# A nanobody on the helical face of an anti-sigma factor antagonist

The surface covered by this nanobody was a largely helical face of an anti-sigma factor antagonist from Deferribacterales. It combined a patch of hydrophobic side chains with serines and charged residues available for hydrogen bonding. All structures and binding outcomes described here were computed rather than measured.

Target sequence: MNVKNVNGKNVAYLEGEINAQTGAQVKAEINTLLNKGDSVILSFKSVVYMNSSGLREIIDLFKTASKNKKEVSLCDMNSDIREMFSFTGLDKVFKIYDTEAAAIG

Starting nanobody: DVQLVESGGGLVQAGGSLRLSCAASGFTFSYGVYYWGRQAPGKGREWVSGINDFVPYTAYASSVKGRFTISRDNAKNTLYLQMNNLKPEDTALYYCARADLSDDGNFDFYWGQGTQVTVSS

Folding the sequences together gives this model.
Amino acid sequence: MNVKNVNGKNVAYLEGEINAQTGAQVKAEINTLLNKGDSVILSFKSVVYMNSSGLREIIDLFKTASKNKKEVSLCDMNSDIREMFSFTGLDKVFKIYDTEAAAIG
Amino acid sequence: DVQLVESGGGLVQAGGSLRLSCAASGFTFSYGVYYWGRQAPGKGREWVSGINDFVPYTAYASSVKGRFTISRDNAKNTLYLQMNNLKPEDTALYYCARADLSDDGNFDFYWGQGTQVTVSS
Repeated sequence: MNVKNVNGKNVAYLEGEINAQTGAQVKAEINTLLNKGDSVILSFKSVVYMNSSGLREIIDLFKTASKNKKEVSLCDMNSDIREMFSFTGLDKVFKIYDTEAAAIG
Repeated sequence: DVQLVESGGGLVQAGGSLRLSCAASGFTFSYGVYYWGRQAPGKGREWVSGINDFVPYTAYASSVKGRFTISRDNAKNTLYLQMNNLKPEDTALYYCARADLSDDGNFDFYWGQGTQVTVSS
């Protein structure tokens, strides 16, 4: 996945489908980034959909980040993905922004 | 087989309390979302409260916040809804539900048959 630093914050650009395999890869790469920094912004701008297996990997990523006192913020979700986060209650524990600019602050 | 069985409903006077239970069996996943819903006569289903088993999350519909408390006992696979300061408008069939985040990429939904709560004025 592509990662850019914008105003001192790392933005990781997720792409395509997030499933068990690609979600596990995202989890591993983001954990590596968070070994070196305090936070990351996950952009869903190019994510077309996510299944329950992919969501489980994102949950695991959040749990690891929270345990290590690291912050994971999310932005640019389509309506279906947003509904998944609302349905699971993950919108209560993740900081979710409509846009990358809002997430950067 | 996966089953959800509600209990604890009944007739109660306004201002009273009830505790609903939902016994869950047949679930082997740790990625579950549990909720209580209700359906009043002639009305659609209403989400009441939710909890899950993977992040710190509890949420309530505005109509019940401060009066109802959802909780879960993982050792007993049982979901609870403590209902205090009951009002006639709380009269409904209360059901529990579970959505599994399956490892095969699907959401699997299960719901019980419900337990009736009737609140008299």

Residues are numbered sequentially along each chain, not by an antibody convention. Initially, the binder's CDR1 loop met target R56, I59 and D60, while CDR2 covered the region around target L90 and V93. CDR3 hydrogen-bonded to target S52 and S53 and placed side chains against L55, M84, F87 and T88. Each round was compared with the incumbent, the best design up to that point.

## CDR3 at the target's serines

Round 1 combined L101Y with S102N, and predicted affinity was far lower. Binder L101 had rested against target S52, L55 and T88, with a backbone hydrogen bond to R56, while the backbone of binder S102 bonded to S52. The variant could not be placed reliably. Crowding by the larger side chains was plausible, but neither change could be blamed alone.

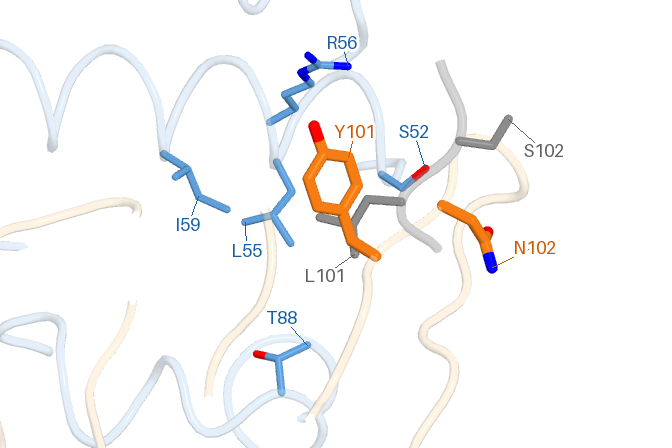
L101Y and S102N near target S52, L55, R56, I59 and T88, with old side chains gray, new ones orange and target residues blue. Dashes in these pictures mark polar contacts in a single prediction; a bond that most other predictions lack is treated as absent in the text.

In round 2, N106E scored below the incumbent. Binder N106 had bonded to target S52 through its backbone, which glutamate could also have done in principle. With the variant's position uncertain, the contacts did not explain the loss.

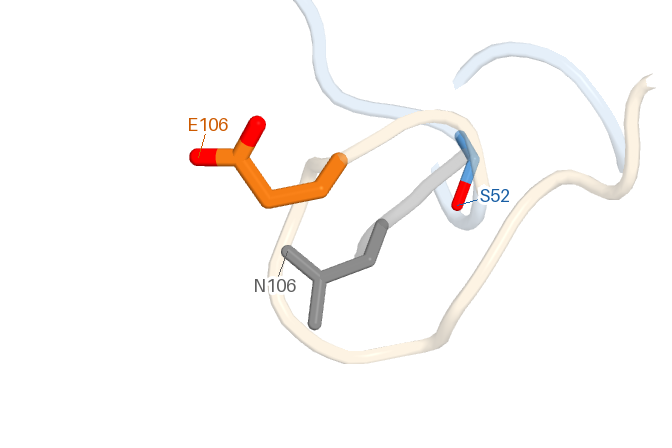
N106E laid onto the earlier pose, beside target S52.

Round 3 tried N106Y, which the calculation strongly disfavored. Again no dependable model emerged. Since both an acid and an aromatic ring fared worse, asparagine may have helped shape the loop that presented its backbone to target S52.

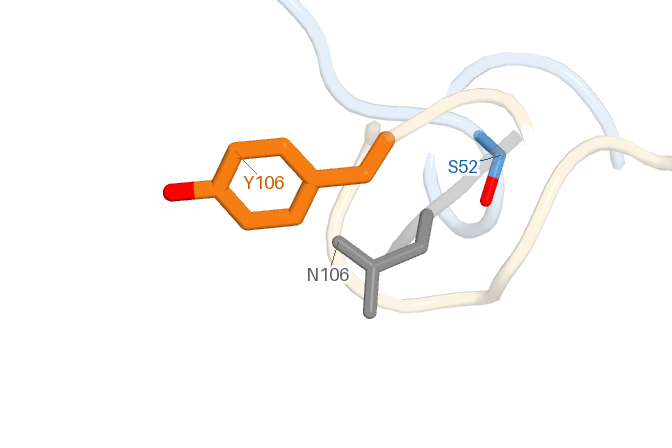
N106Y superimposed on the earlier pose, with target S52.

S102A, in round 4, left predicted affinity about the same and was not retained. The backbone bond to target S52 survived, suggesting that the binder's serine hydroxyl had contributed little.

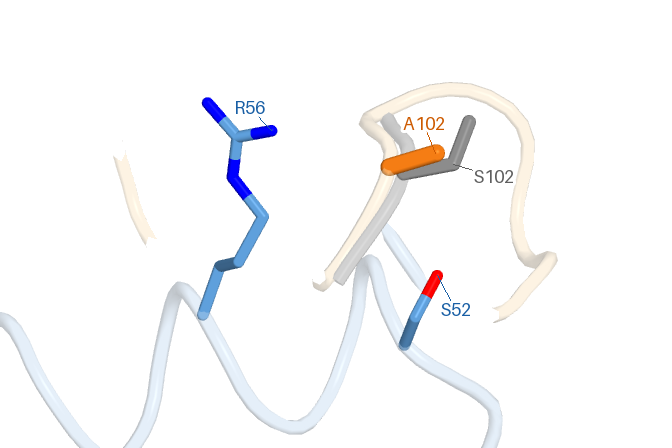
S102A beside target S52 and R56.

## Around the target's F87 and T88

The change in round 5, N52V, was predicted to diminish binding. Binder N52 had hydrogen-bonded to the backbone of target T88, which a valine side chain cannot do. The variant's placement was uncertain, but valine may have been too short to compensate with hydrophobic contact.

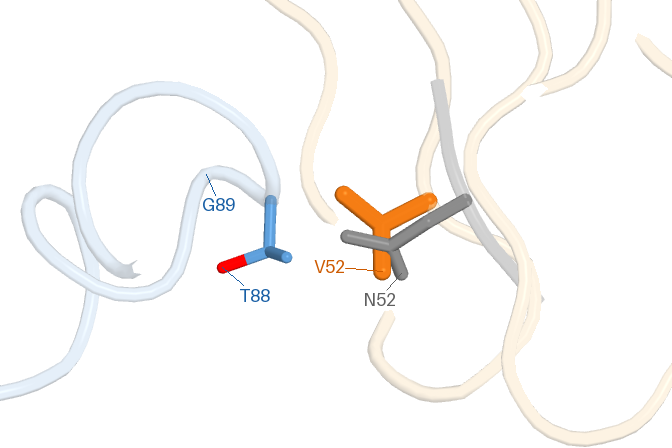
N52V laid onto the earlier pose, near target T88 and G89.

Round 6 introduced F109I and scored below the incumbent. Binder F109 had lain against target F87. No reliable structure showed what replaced that contact, although isoleucine, which branches next to the backbone, may have had an awkward shape for the site.

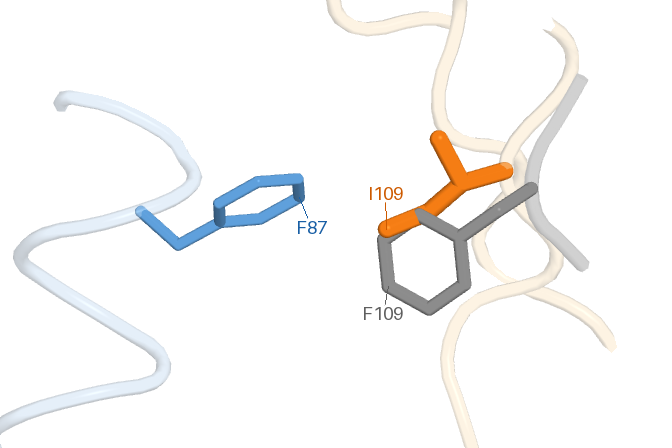
F109I beside target F87.

## CDR2 and the tip of CDR3

Round 7 paired V55I with G105K and was predicted to destabilize the complex greatly. Binder V55 had touched target F62, L90 and V93. Binder G105 had bonded backbone to backbone with target S52 and also bonded to S53. The variant had no trustworthy pose, and added bulk at either site could have been responsible.

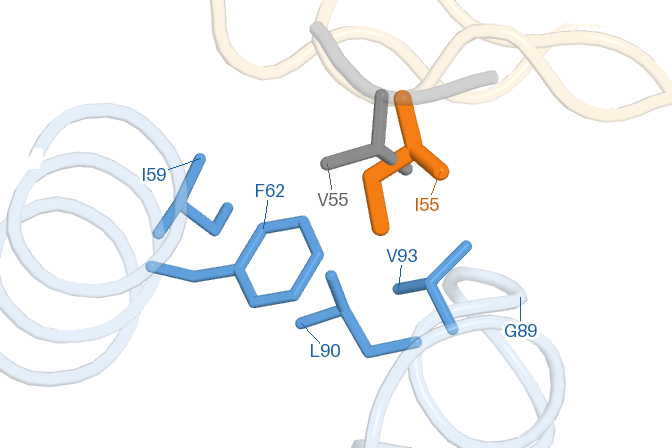
V55I laid onto the earlier pose, among target I59, F62, G89, L90 and V93.

With D103S, round 8 scored about level with the starting design, which remained the incumbent. The backbone bond from binder D103 to target S53 gave way to glancing contact with S53 and R56. Neither that bond nor the charge appeared essential.

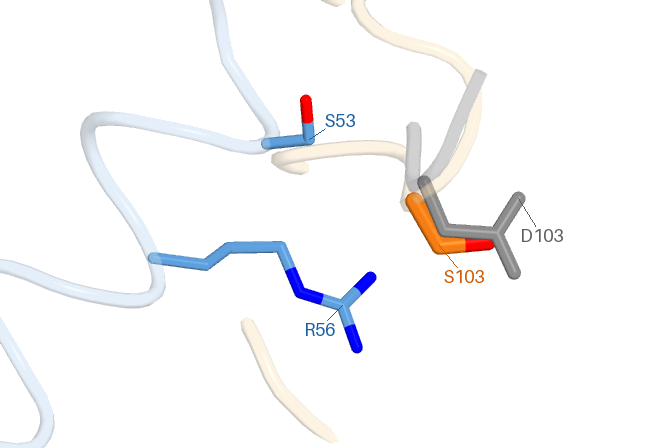
D103S near target S53 and R56.

In round 9, S102G was predicted to boost binding and was carried forward. The backbone bond to target S52 persisted, so the contacts offered no direct explanation. Glycine permits backbone angles that are difficult for serine and alanine, and it may have relaxed the turn.

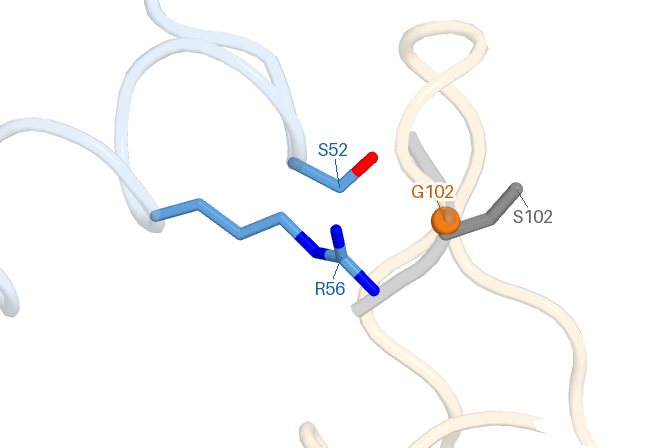
S102G beside target S52 and R56.

Round 10 added N52F, and its higher predicted affinity made it the incumbent. The hydrogen bond to target T88 disappeared, but the ring settled against target G89, L90 and V93, apparently reaching nonpolar surface that valine could not.

Neighboring binder residues also changed partners. W47 gained contact with target G89, F54 formed a backbone hydrogen bond to target K63, and V55 exchanged target L90 for K63. Binder Y57 lost contact with target G89 and K92. The benefit may therefore have involved a wider adjustment of CDR2.

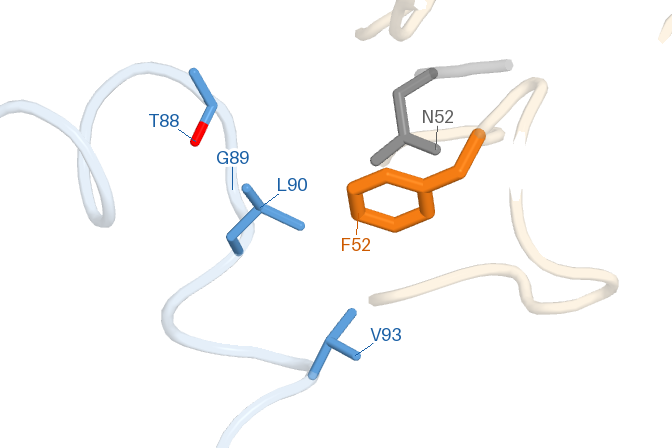
N52F among target T88, G89, L90 and V93.

## CDR3 around the target's S52

F107K, in round 11, was strongly disfavored by the calculation. Binder F107 had nestled among target N51, S52, L55 and M84. The variant could not be positioned with confidence, but lysine would presumably have left the ring's space poorly filled and brought a charge into partly nonpolar surroundings.

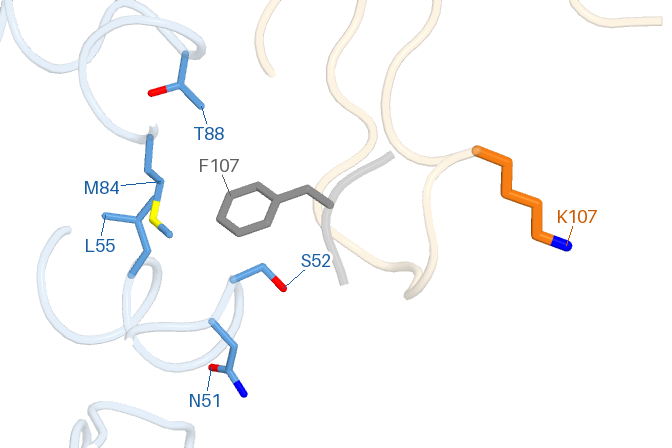
F107K laid onto the earlier pose, with target N51, S52, L55, M84 and T88.

Round 12 tested G102Y, and predicted affinity fell steeply. The glycine backbone had bonded to target S52, whereas the tyrosine variant gave no reliable arrangement. With serine and alanine equivalent and glycine above them, the series suggested a turn that benefited from flexibility and had little room for a ring.

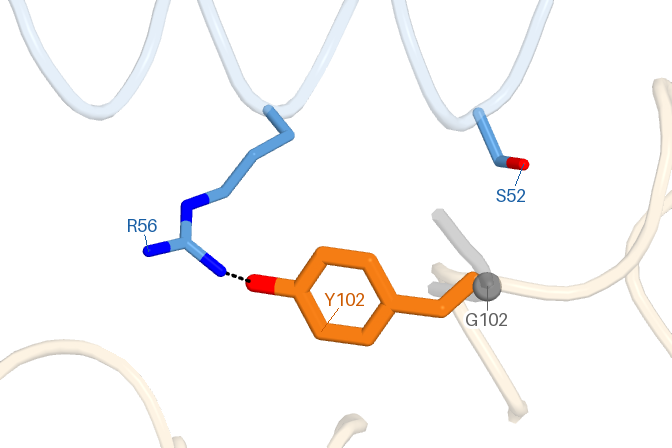
G102Y near target S52 and R56.

In round 13, G105K alone scored far below the incumbent. Glycine's backbone bonds to target S52 and S53 vanished, and lysine found no lasting partner. Binder Y31 also lost target I59, and binder F54 and V55 lost target K63. New contacts from binder Y35 and W47 to target T88, and from F54 to target V93, did not compensate. Glycine probably allowed a close backbone approach that lysine prevented. This change could have accounted for round 7, leaving the effect of V55I unknown.

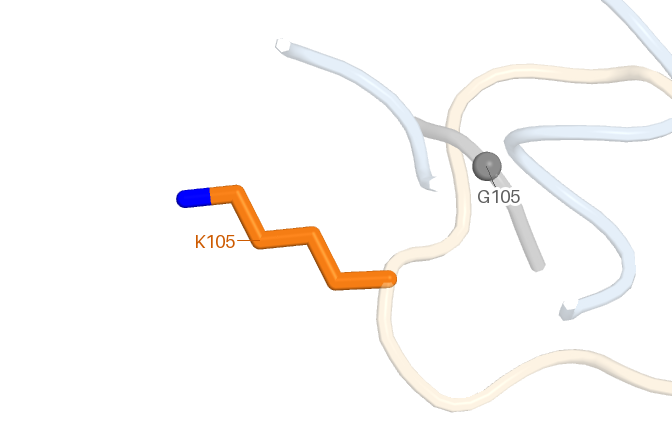
G105K with the old binder laid onto the new pose and no target residue near enough to draw.

## The polar edge at the target's S53 and R56

Round 14 brought F29D, which was predicted to stabilize the complex and was kept. Binder F29 had made no consistent contact with the target, but aspartate formed a salt bridge with target R56. Binder Y31 also gained packing against target D60. Pairing an acid with the arginine's positive charge was the likely source of the gain.

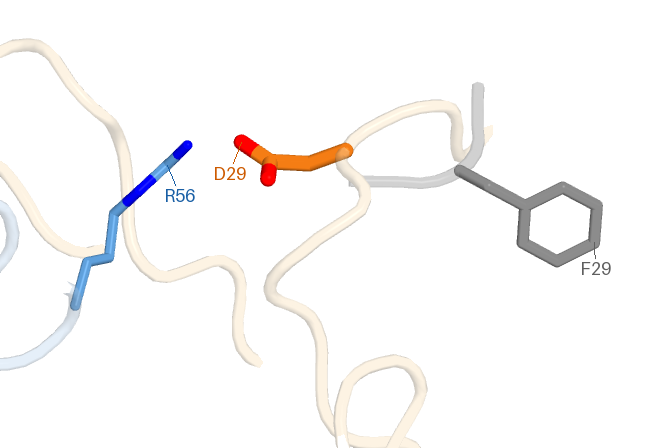
F29D and target R56, with the old binder laid onto the new pose.

Reversing a charge with D104K in round 15 was predicted to diminish binding sharply. Both residues only grazed target S53, and binder W47 lost its contact with target T88. These small differences did not explain so large an effect. Aspartate may have supported the loop's shape or suited the positive charge of target R56.

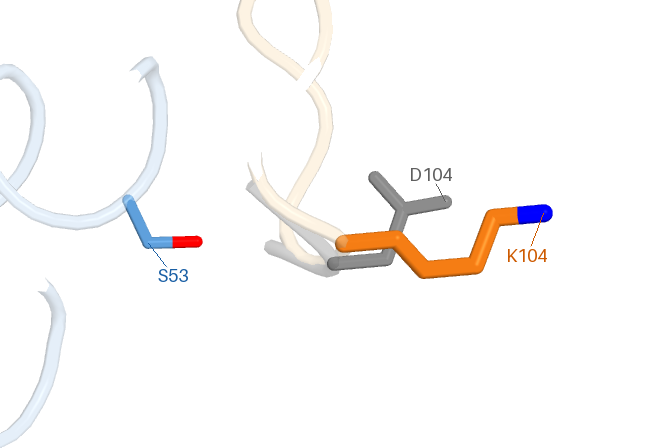
D104K beside target S53.

## Packing from the target's L55 to F87

F109L, in round 16, made no appreciable difference to predicted affinity, and the incumbent kept phenylalanine. Leucine maintained the contact with target F87, so an aromatic ring seemed unnecessary. Its contrast with isoleucine pointed to side-chain shape, although the two were tested in different incumbents.

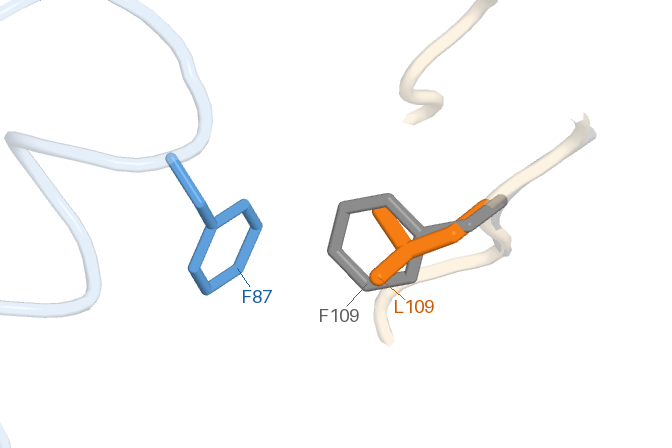
F109L beside target F87.

Round 17 combined Y31W and A99L; the calculation favored the pair, and both were carried forward. Tryptophan preserved tyrosine's packing against target R56, I59 and D60 but lost the hydrogen bond to D60. Binder A99, which touched target F87 at the start, had no persistent contact by this stage, whereas leucine reached both F87 and T88. Fuller hydrophobic coverage was a reasonable explanation, but the contributions of the two changes could not be separated.

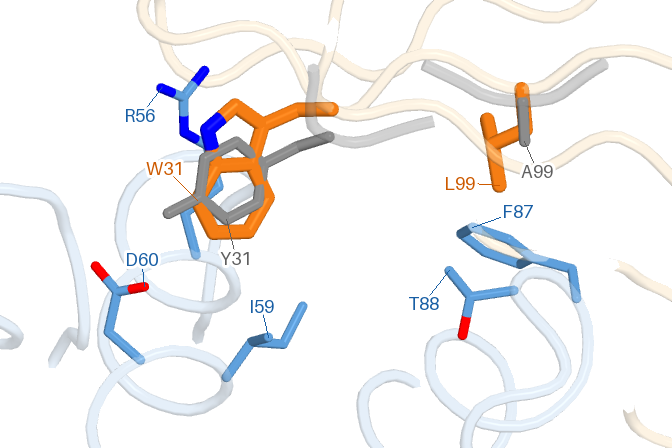
Y31W and A99L with target R56, I59, D60, F87 and T88.

In round 18, F107P gave a much lower predicted affinity. Binder F107 had touched target N51, S52, L55, M84 and F87, of which proline retained only S52. The backbone bonds from binder L101 to target R56 and from binder G102 to target S52 also disappeared. Together with the lysine result, this suggested that the ring both filled the site and helped seat CDR3.

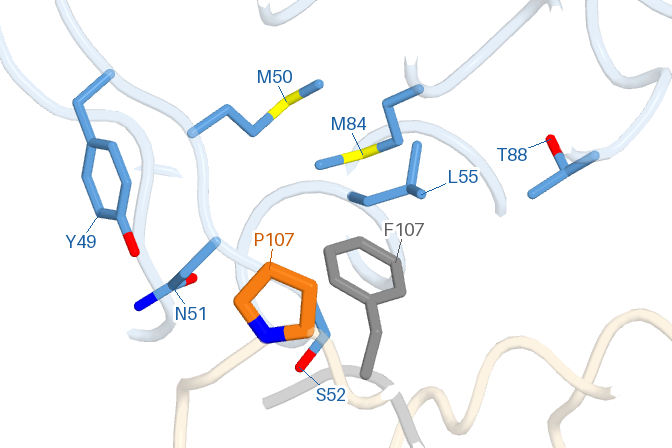
F107P among target Y49, M50, N51, S52, L55, M84 and T88.

## The whole interface

The best design was that of round 17, carrying F29D, Y31W, N52F, A99L and S102G. It scored far above the starting nanobody, and its interface was modelled with confidence.

Final sequence: DVQLVESGGGLVQAGGSLRLSCAASGFTDSWGVYYWGRQAPGKGREWVSGIFDFVPYTAYASSVKGRFTISRDNAKNTLYLQMNNLKPEDTALYYCARLDLGDDGNFDFYWGQGTQVTVSS

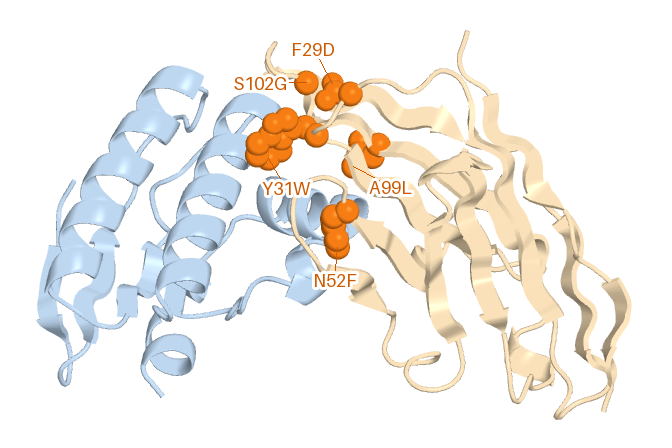
The final complex, with the target pale blue, the binder pale orange and side chains that differ from the start as orange spheres.

The predictions favored a binder whose CDR3 backbone lay close against target S52 and S53. Glycine was preferred at binder positions 102 and 105, with D104 and N106 preserved, while position 103 tolerated serine. Hydrophobic side chains flanked this turn: binder L101 lay against target L55 and R56, and the ring of binder F107 against target L55, M84 and F87. Either phenylalanine or leucine at binder position 109 served to cover target F87.

Elsewhere, the calculation favored phenylalanine at binder position 52 over target G89, L90 and V93, with binder W47, F54, V55 and Y57 extending the contact. Binder W31 and L99 were favored as a pair. So was an acid at binder position 29, although its salt bridge to target R56 was not among the final model's contacts.

The predictions argued against tyrosine at binder position 102, lysine at 104 or 105, glutamate or tyrosine at 106, and lysine or proline in place of F107. They also disfavored valine at 52 and isoleucine at 109, suggesting that a hydrophobic side chain needed suitable reach and shape to fit this surface.